The target was a LAGLIDADG homing endonuclease from Rotaria, possibly just one domain of it.

Target sequence: MPPFSNRSSSVRYLDLRGFNHFGHCQYYNDQQCSSLIRSPLGNQCEFLVIEVEKRTNIIDLVNKMNNLRSLNVRCRDRNKNDNELIKWLQTRLPSTCSFAKDSKFSNDIRLWIR

Starting antibody Fv, each chain numbered sequentially: VH: QVQLQESGPGLVKPSETLSLTCTVSGGSISSSDYVWGWIRQPPGKGLEWIGSINHSGKTLYNPSLKSRVTISVDTSKNQFSLKMNSMTAADTAVYYCARAKLFKDDDNSNNNPLAFDYWGQGTLVTVSS VL: QSALTQPPSVSGAPGQRVAISCTGSSANLELLAPVHWYQQLPRTAPKLLIYGNKNRPSGVPDRFSGSQSGTSASLVITGLQPEDEADYFCQSIDLVEKMIVFGTGTKVTVL

Modelled complex:
Amino acid sequence: MPPFSNRSSSVRYLDLRGFNHFGHCQYYNDQQCSSLIRSPLGNQCEFLVIEVEKRTNIIDLVNKMNNLRSLNVRCRDRNKNDNELIKWLQTRLPSTCSFAKDSKFSNDIRLWIR
Amino acid sequence: QVQLQESGPGLVKPSETLSLTCTVSGGSISSSDYVWGWIRQPPGKGLEWIGSINHSGKTLYNPSLKSRVTISVDTSKNQFSLKMNSMTAADTAVYYCARAKLFKDDDNSNNNPLAFDYWGQGTLVTVSS
Amino acid sequence: QSALTQPPSVSGAPGQRVAISCTGSSANLELLAPVHWYQQLPRTAPKLLIYGNKNRPSGVPDRFSGSQSGTSASLVITGLQPEDEADYFCQSIDLVEKMIVFGTGTKVTVL
Repeated sequence: MPPFSNRSSSVRYLDLRGFNHFGHCQYYNDQQCSSLIRSPLGNQCEFLVIEVEKRTNIIDLVNKMNNLRSLNVRCRDRNKNDNELIKWLQTRLPSTCSFAKDSKFSNDIRLWIR
Repeated sequence: QVQLQESGPGLVKPSETLSLTCTVSGGSISSSDYVWGWIRQPPGKGLEWIGSINHSGKTLYNPSLKSRVTISVDTSKNQFSLKMNSMTAADTAVYYCARAKLFKDDDNSNNNPLAFDYWGQGTLVTVSS
Repeated sequence: QSALTQPPSVSGAPGQRVAISCTGSSANLELLAPVHWYQQLPRTAPKLLIYGNKNRPSGVPDRFSGSQSGTSASLVITGLQPEDEADYFCQSIDLVEKMIVFGTGTKVTVL
């Protein structure tokens, strides 16, 4: 079986950020996150980069995207202290999740899932 | 009132380089509020985005054209330009320059929609052997 | 080539309602950023008609409205008038391919 026969049907990496250097920002809301979770691309996705409106959206993505291994997320619903958001997530996600701030992009959080 | 005007040759030989300039009047290309784009339309066909450039010179290109397209900005002349190498008959089209509007809003909805709110009149470029 | 799909043509009598759909090329996840609509009269440049899914620029009549739901966007013209006869293009951003994408275009004919 060829390892690279159809890229669109085997897409595992999904970067859904807008054109931030052109001022375009697309924060996914509850409905958009639900649509992503239910979609074939979302179901096969292992690595996701996304901007979301609410911290609860992060919980839904991690818990419901069954193949997700890594999440880079910017959350609109953050306070000035990213450490507070990380602590909030740590109490609500499996202890097997690892967290880091992305030093290259302020306000991004990287999660490794399992 | 912002106006955009394309200039450049209307006829290009196959394999040669197209060079177009868009002159902006009634507004400043240095403004961080806008993005400047090139869009083309083959006769009787739809619109194809070629690429865009912002005030700082950052570019974004259509991946299918990226290998042969260069967009640049000259803030001192209030102009931006398109160069497209290796022209073929398939590149015959009306070429438009346009301004995309950027918004900074205080709403939680998606913003900065990159809509092209002002267009030049367009210039027909024919690639003929 | 990545494109937003539109019906090639729609028609209606004066006063009627027509709707134009705009759908992403991906079958199951439509990665539509906000959708914009342009009207193009014959031999003219496109004119921005709707931006950000639903917003009308100054001077655009309220009989033009836009919406986005899930996998598609829609432009609706109510009270169709003879001057509405034109080509209409949607435009969005393909967030996967990182490009600005226009729809295939719809010719509106007023009967």

Every structure and binding outcome described here was computed, not measured.

## Round 1

The edits were heavy valine 35 to leucine, serine 52 to arginine and asparagine 110 to tyrosine, plus light asparagine 28 to glutamine. Val35 and Ser52 had rested against target Phe22, Asn110 grazed target Gln32, and Asn28 made no lasting contact. The design ranked far worse and had no reliable pose. Larger residues may have crowded Phe22.

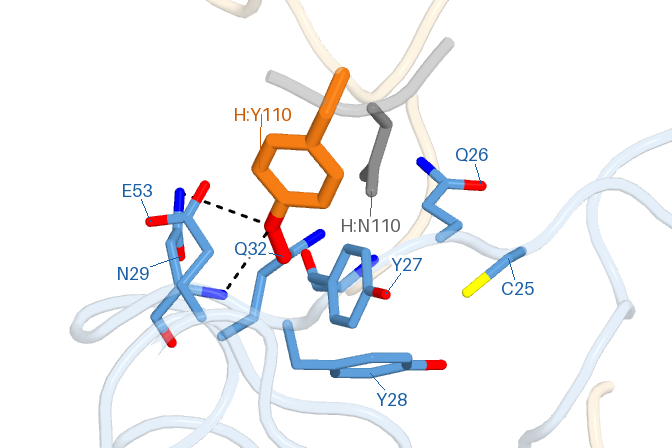
Heavy asparagine 110 to tyrosine near target Tyr27 and Gln32, with the old side chain gray, the new orange and the target blue. Only one of the repeated predictions is pictured each time, with dashes for its possible hydrogen bonds; some don't hold up in repeat predictions, and the text doesn't count them.

## Round 2

Heavy serine 52 to arginine and leucine 60 to phenylalanine accompanied light leucine 95 to tyrosine. Ser52 had met target Phe22, Leu60 target Phe19 and Phe22, and Leu95 target Leu16. Binding was predicted to be weaker, and the pose was uncertain. All three edits added bulk at existing contacts, perhaps too much.

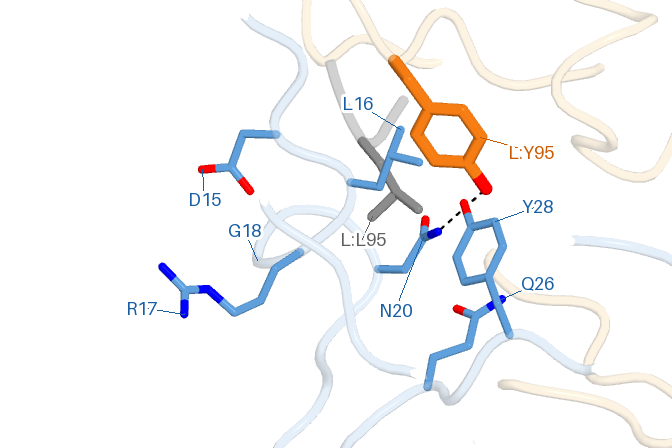
Light leucine 95 to tyrosine beside target Leu16 and Arg17.

## Round 3

This round combined heavy lysine 58 to asparagine and leucine 114 to glutamine with light isoleucine 93 to tryptophan and isoleucine 100 to glutamine. Lys58 had touched target Phe22, Leu114 target Phe19 and His24, and both isoleucines Phe19, Ile100 only faintly. The result was a predicted loss, without a dependable pose. Polar glutamines may have suited this aromatic patch poorly.

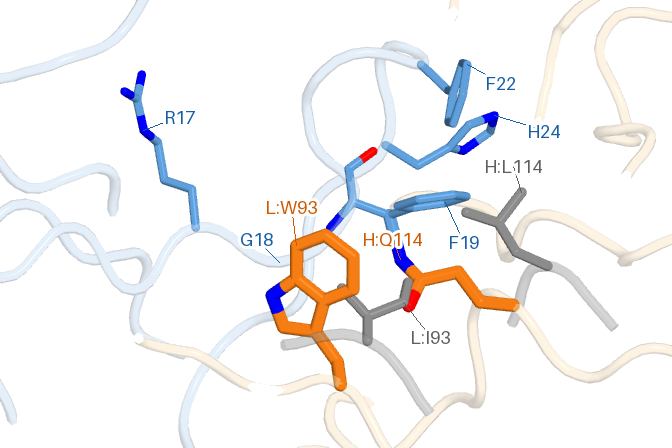
Light isoleucine 93 to tryptophan and heavy leucine 114 to glutamine around target Phe19 and His24.

## Round 4

Heavy isoleucine 53 to proline and leucine 114 to valine joined light leucine 29 to aspartate and leucine 32 to arginine. On the target, Ile53 had brushed Phe22, Leu114 met Phe19 and His24, Leu29 met Leu41, and Leu32 brushed Gln26. The set was predicted to be severely damaging, and no pose could be trusted. Giving up nonpolar contact at Leu41 was one possible cost.

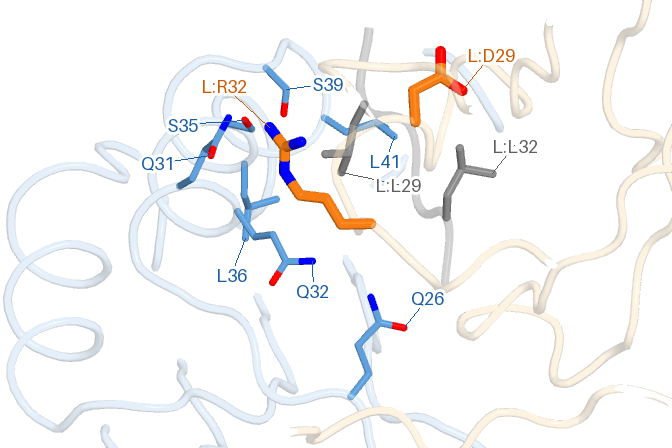
Light leucine 32 to arginine and leucine 29 to aspartate, laid onto the earlier pose near target Gln26 and Leu41.

## Round 5

Heavy asparagine 54 to tyrosine altered a contact with target Phe22, and light valine 96 to lysine a marginal one with target Leu16. The pair was far inferior by the score. With the pose unresolved, the contacts offered no explanation.

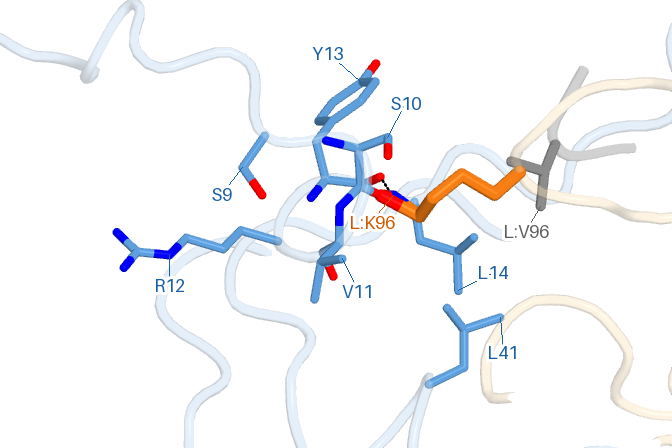
Light valine 96 to lysine near target Arg12, Tyr13 and Leu14.

## Round 6

The edits were heavy isoleucine 53 to glutamate and leucine 114 to valine, with light proline 34 to isoleucine. Ile53 and Pro34 had skimmed target Phe22 and Gln26 respectively, while Leu114 lay against target Phe19 and His24. The variant ranked worse and lacked a convincing pose. Valine may have been too short to span those rings.

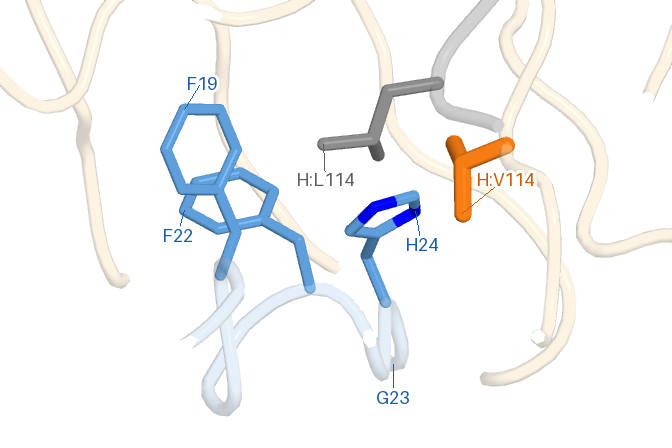
Heavy leucine 114 to valine beside target Phe19 and His24.

## Round 7

Heavy leucine 60 to valine was paired with light lysine 98 to glycine. Leu60 had contacted target Phe19 and Phe22. Lys98 had also touched Phe19, formed a salt bridge with target Asp15, and hydrogen-bonded to the backbone of Asp15 and target Arg17. The design was predicted to bind more weakly.

In a shifted pose, Val60 kept both rings, but Gly98 only grazed Phe19. Losing the lysine's polar anchoring probably outweighed the contacts gained elsewhere.

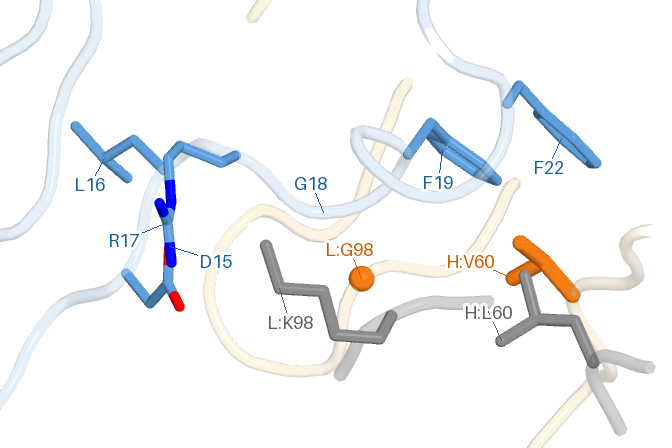
Heavy leucine 60 to valine and light lysine 98 to glycine near target Asp15, Phe19 and Phe22.

## Round 8

The heavy chain received asparagine 54 to arginine, leucine 102 to alanine, serine 109 to leucine and leucine 114 to isoleucine. On the target, Asn54 and Leu102 had met Phe22, Ser109 skimmed Arg76, and Leu114 met Phe19 and His24. A predicted loss followed.

The pose moved. Arg54 hydrogen-bonded to the target His21 backbone and Ile114 turned to Phe22, but Ala102 and heavy Ser52 and Leu60 all left Phe22. Loosening the enclosure around that ring was the likely cost.

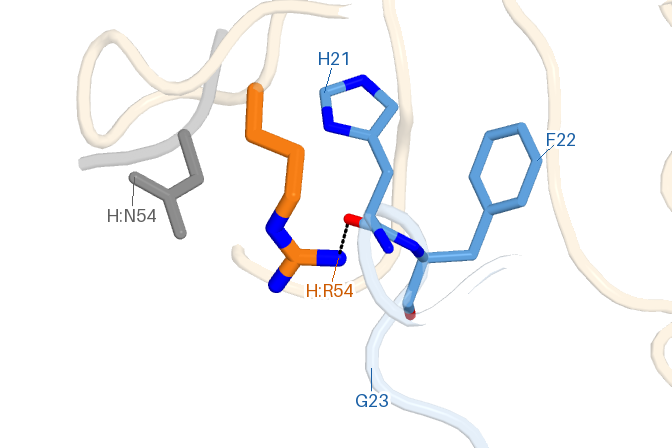
Heavy asparagine 54 to arginine beside target His21 and Phe22.

## Round 9

Heavy threonine 59 to serine and leucine 60 to phenylalanine came with light lysine 98 to leucine. Thr59 had brushed target His21 and Phe22, Leu60 met target Phe19 and Phe22, and Lys98 held target Asp15, Arg17 and Phe19. The variant was inferior by the score, its placement doubtful. Like glycine, leucine could not supply the lysine's side-chain bonds, which may have mattered.

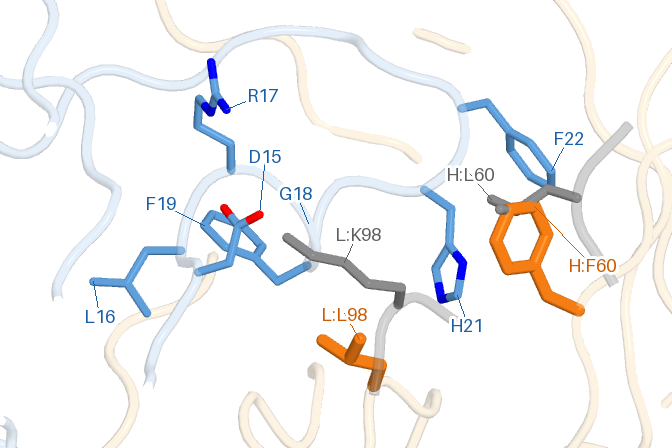
Light lysine 98 to leucine and heavy leucine 60 to phenylalanine near target Asp15, Phe19 and Phe22.

## Round 10

This round tried heavy leucine 60 to isoleucine, leucine 102 to arginine and serine 109 to glycine, plus light valine 96 to aspartate. Both leucines had touched target Phe22, and Leu60 also target Phe19. Ser109 had grazed target Arg76, and Val96 target Leu16. The predicted loss was large, with no credible pose. Charges beside nonpolar residues may have contributed.

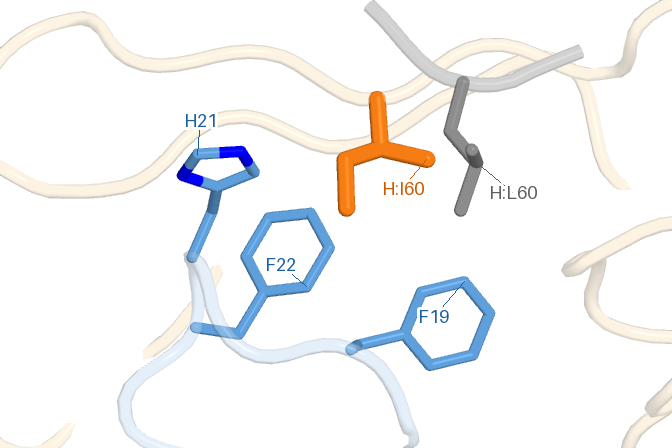
Heavy leucine 60 to isoleucine beside target Phe19 and Phe22.

## Round 11

Heavy serine 52 to histidine and aspartate 107 to glutamate accompanied light leucine 95 to tyrosine. Ser52 had met target Phe22 and Leu95 target Leu16, while Asp107 had no stable partner. The design ranked far worse and could not be placed reliably. As in round 2, enlarging positions 52 and 95 may have caused crowding.

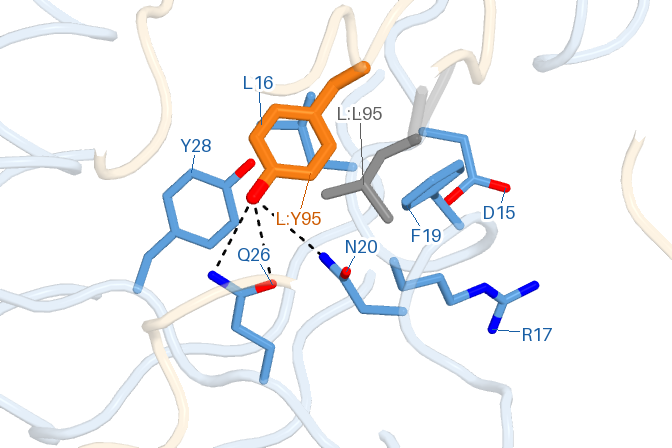
Light leucine 95 to tyrosine near target Leu16 and Phe19.

## Round 12

The edits were heavy asparagine 110 to aspartate, with light glutamate 30 to alanine and alanine 33 to leucine. Asn110 had skimmed target Gln32, Ala33 skimmed target Gln26, and Glu30 made no persistent contact. The design was predicted to bind more tightly and became the incumbent, carrying all three edits forward.

Asp110 formed a salt bridge with target Arg76, and neighbouring heavy Asn111 hydrogen-bonded to the target Tyr27 backbone. Ala30 stayed free and Leu33 made only glancing contacts. Charge pairing was a plausible reason, though it was not tested alone.

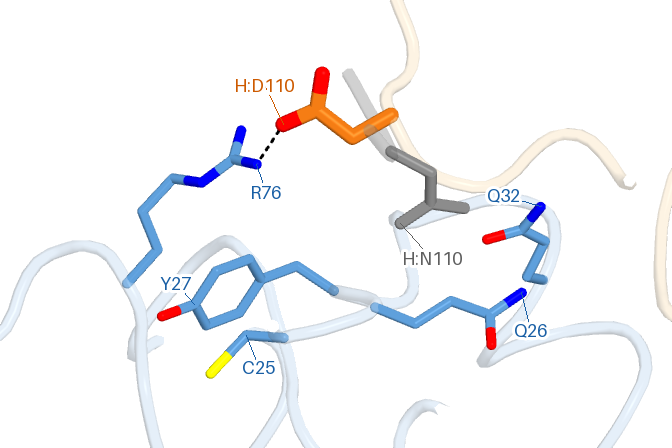
Heavy asparagine 110 to aspartate near target Tyr27 and Arg76.

## Round 13

Heavy leucine 60 to tryptophan and proline 113 to methionine joined light leucine 29 to valine and leucine 33 to tyrosine. On the target, Leu60 had met Phe19 and Phe22, Leu29 met Leu14 and Leu41, and Leu33 brushed Gln26, Tyr28 and Gln32. Pro113 had no regular partner. Predicted binding was much weaker than the incumbent's.

The pose shifted, Trp60 traded both phenylalanines for target His21, and Val29 lost its contacts. New hydrogen bonds elsewhere apparently could not replace that nonpolar packing.

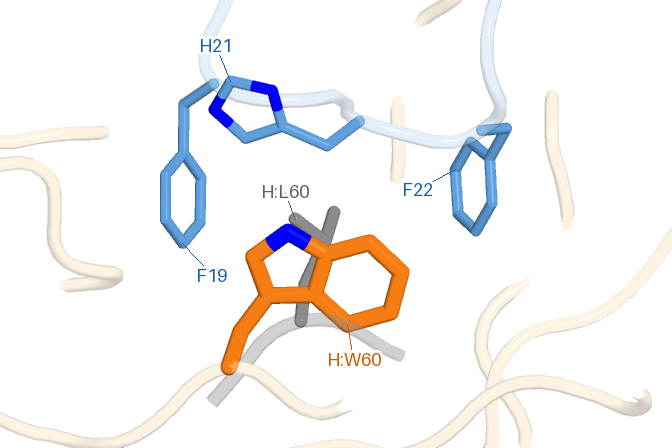
Heavy leucine 60 to tryptophan near target Phe19, His21 and Phe22.

## Round 14

Heavy serine 52 to isoleucine and leucine 60 to tryptophan were combined with light isoleucine 93 to tryptophan. Ser52 had touched target Phe22, Ile93 target Phe19, and Leu60 both. The combination was predicted to be damaging.

Ile52 and Trp93 kept their partners, while Trp60 left Phe19 and lay against target Gly18, His21 and Phe22. Heavy Asn111 lost its bond to the target Tyr27 backbone, and light Lys98 its bond to the target Arg17 backbone. The added bulk may have pushed these pairs apart.

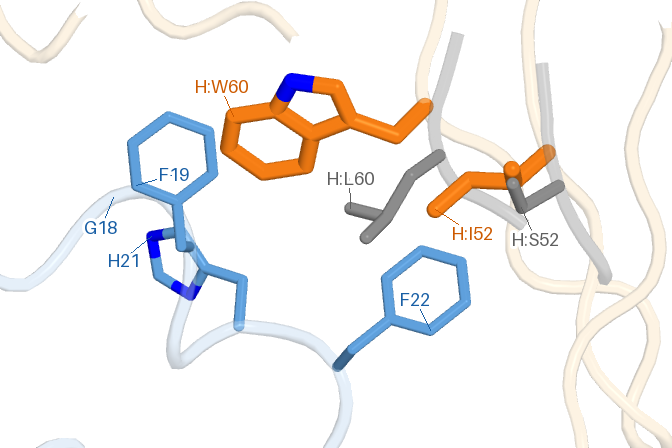
Heavy leucine 60 to tryptophan and serine 52 to isoleucine around target His21 and Phe22.

## Round 15

Heavy proline 113 to tryptophan changed a residue with no lasting contact, and light isoleucine 93 to proline one that rested on target Phe19. The pair ranked better, and both edits entered the new incumbent.

Pro93 met Phe19 and target His24, which Trp113 merely brushed. Heavy Asn112 gained a backbone hydrogen bond with target Cys25, and heavy Asn108 engaged target Glu53 and Arg76, although light Leu29 left target Leu41. The edits may have seated heavy CDR3 better, but their effects could not be separated.

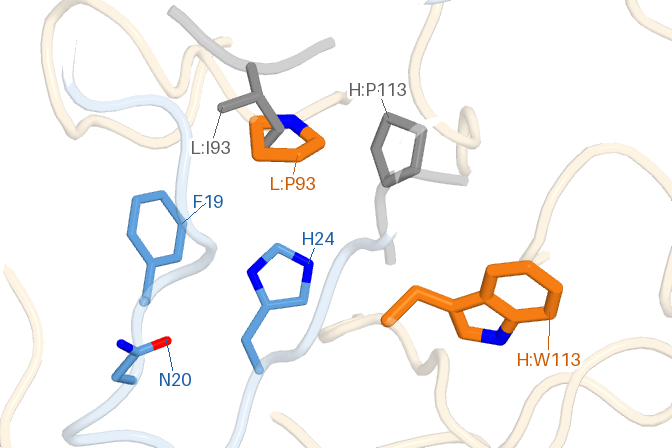
Light isoleucine 93 to proline and heavy proline 113 to tryptophan near target Phe19 and His24.

## Round 16

The heavy chain received valine 35 to glycine, asparagine 54 to tryptophan and leucine 60 to glutamine. All three old residues had touched target Phe22. Asn54 had also bonded to the target His21 backbone, and Leu60 met target Phe19. The variant was far inferior by the score.

In a displaced pose, Gln60 hydrogen-bonded to the Phe19 backbone, and Trp54 kept Phe22 but lost the His21 bond. Gly35, Gln60 and heavy Ser52 all left Phe22, suggesting that its pocket had come apart.

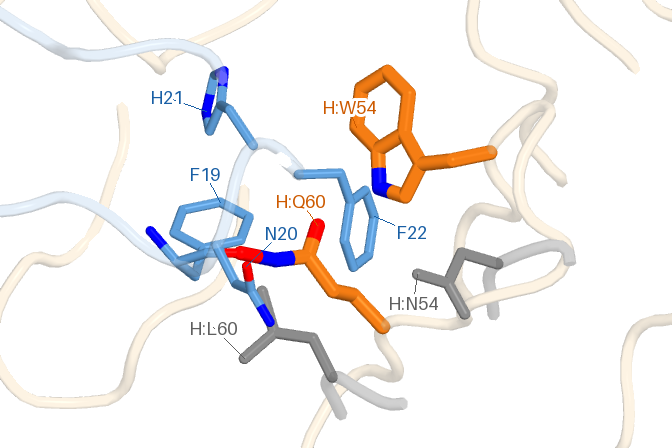
Heavy leucine 60 to glutamine and asparagine 54 to tryptophan around target Phe19, His21 and Phe22.

## Round 17

Heavy alanine 100 to leucine came with light alanine 30 to valine, leucine 31 to valine and isoleucine 100 to leucine. Only Ile100 had made any sustained contact, faintly, with target Phe19. The result was a predicted gain, and all four edits were kept.

Val30 settled against target Leu36 and Leu41, and Val31 against target Tyr28, Gln32 and Ser35. Light Leu100 packed against Phe19, while heavy Leu100 stayed off the target. Added nonpolar burial probably helped, though no edit was isolated.

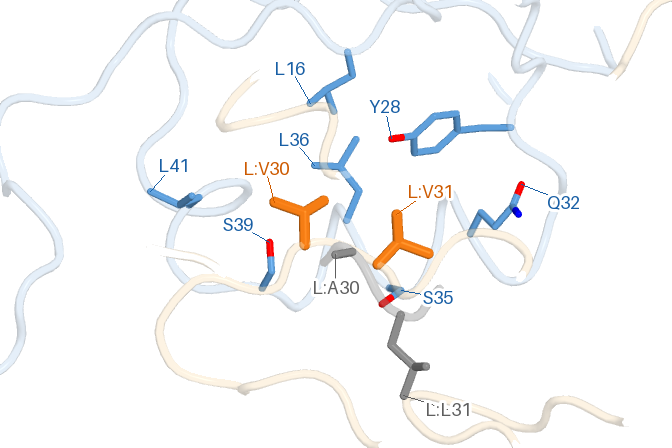
Light alanine 30 to valine and leucine 31 to valine near target Tyr28, Leu36 and Leu41, with the old binder laid onto the new pose.

## What the predictions favored

The round 17 design was the best overall, ranking far better than the start, with a confidently modelled interface.

Final sequence: VH: QVQLQESGPGLVKPSETLSLTCTVSGGSISSSDYVWGWIRQPPGKGLEWIGSINHSGKTLYNPSLKSRVTISVDTSKNQFSLKMNSMTAADTAVYYCARLKLFKDDDNSDNNWLAFDYWGQGTLVTVSS VL: QSALTQPPSVSGAPGQRVAISCTGSSANLVVLLPVHWYQQLPRTAPKLLIYGNKNRPSGVPDRFSGSQSGTSASLVITGLQPEDEADYFCQSPDLVEKMLVFGTGTKVTVL

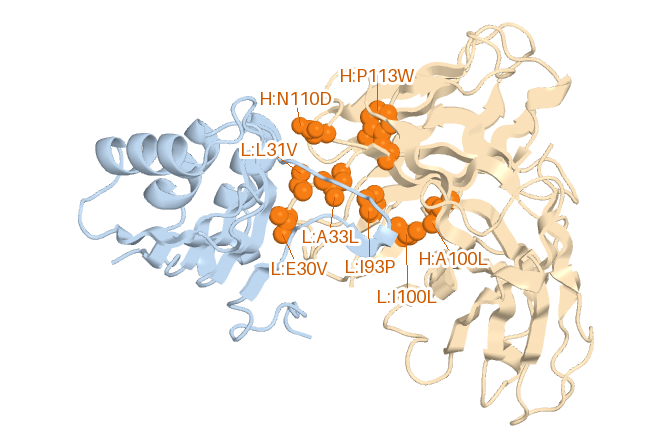
The final complex, with the target pale blue, the binder pale orange and side chains that differ from the start as orange spheres.

The predictions favored enclosing target Phe19 and Phe22 with modest, mostly nonpolar side chains. Heavy Val35, Ser52, Asn54 and Leu114 surrounded Phe22, light Pro93, Leu95 and Leu100 covered Phe19, and heavy Leu60 bridged both. Compact valines at light 30 and 31 suited the helical patch around target Leu36 and Leu41.

Polar residues held the edges. Light Lys98 bonded to the target Asp15 backbone, and heavy Asn108, Asn111 and Asn112 to target Glu53 and the Tyr27, Gly23 and Cys25 backbone. Heavy Asp110 remained against target Arg76, though without its earlier salt bridge.

The predictions argued against enlarging heavy 52 or 54, placing large aromatics at light 93 or 95, and replacing heavy Leu60, heavy Leu114 or light Lys98. Every such design ranked worse, although always with other edits present.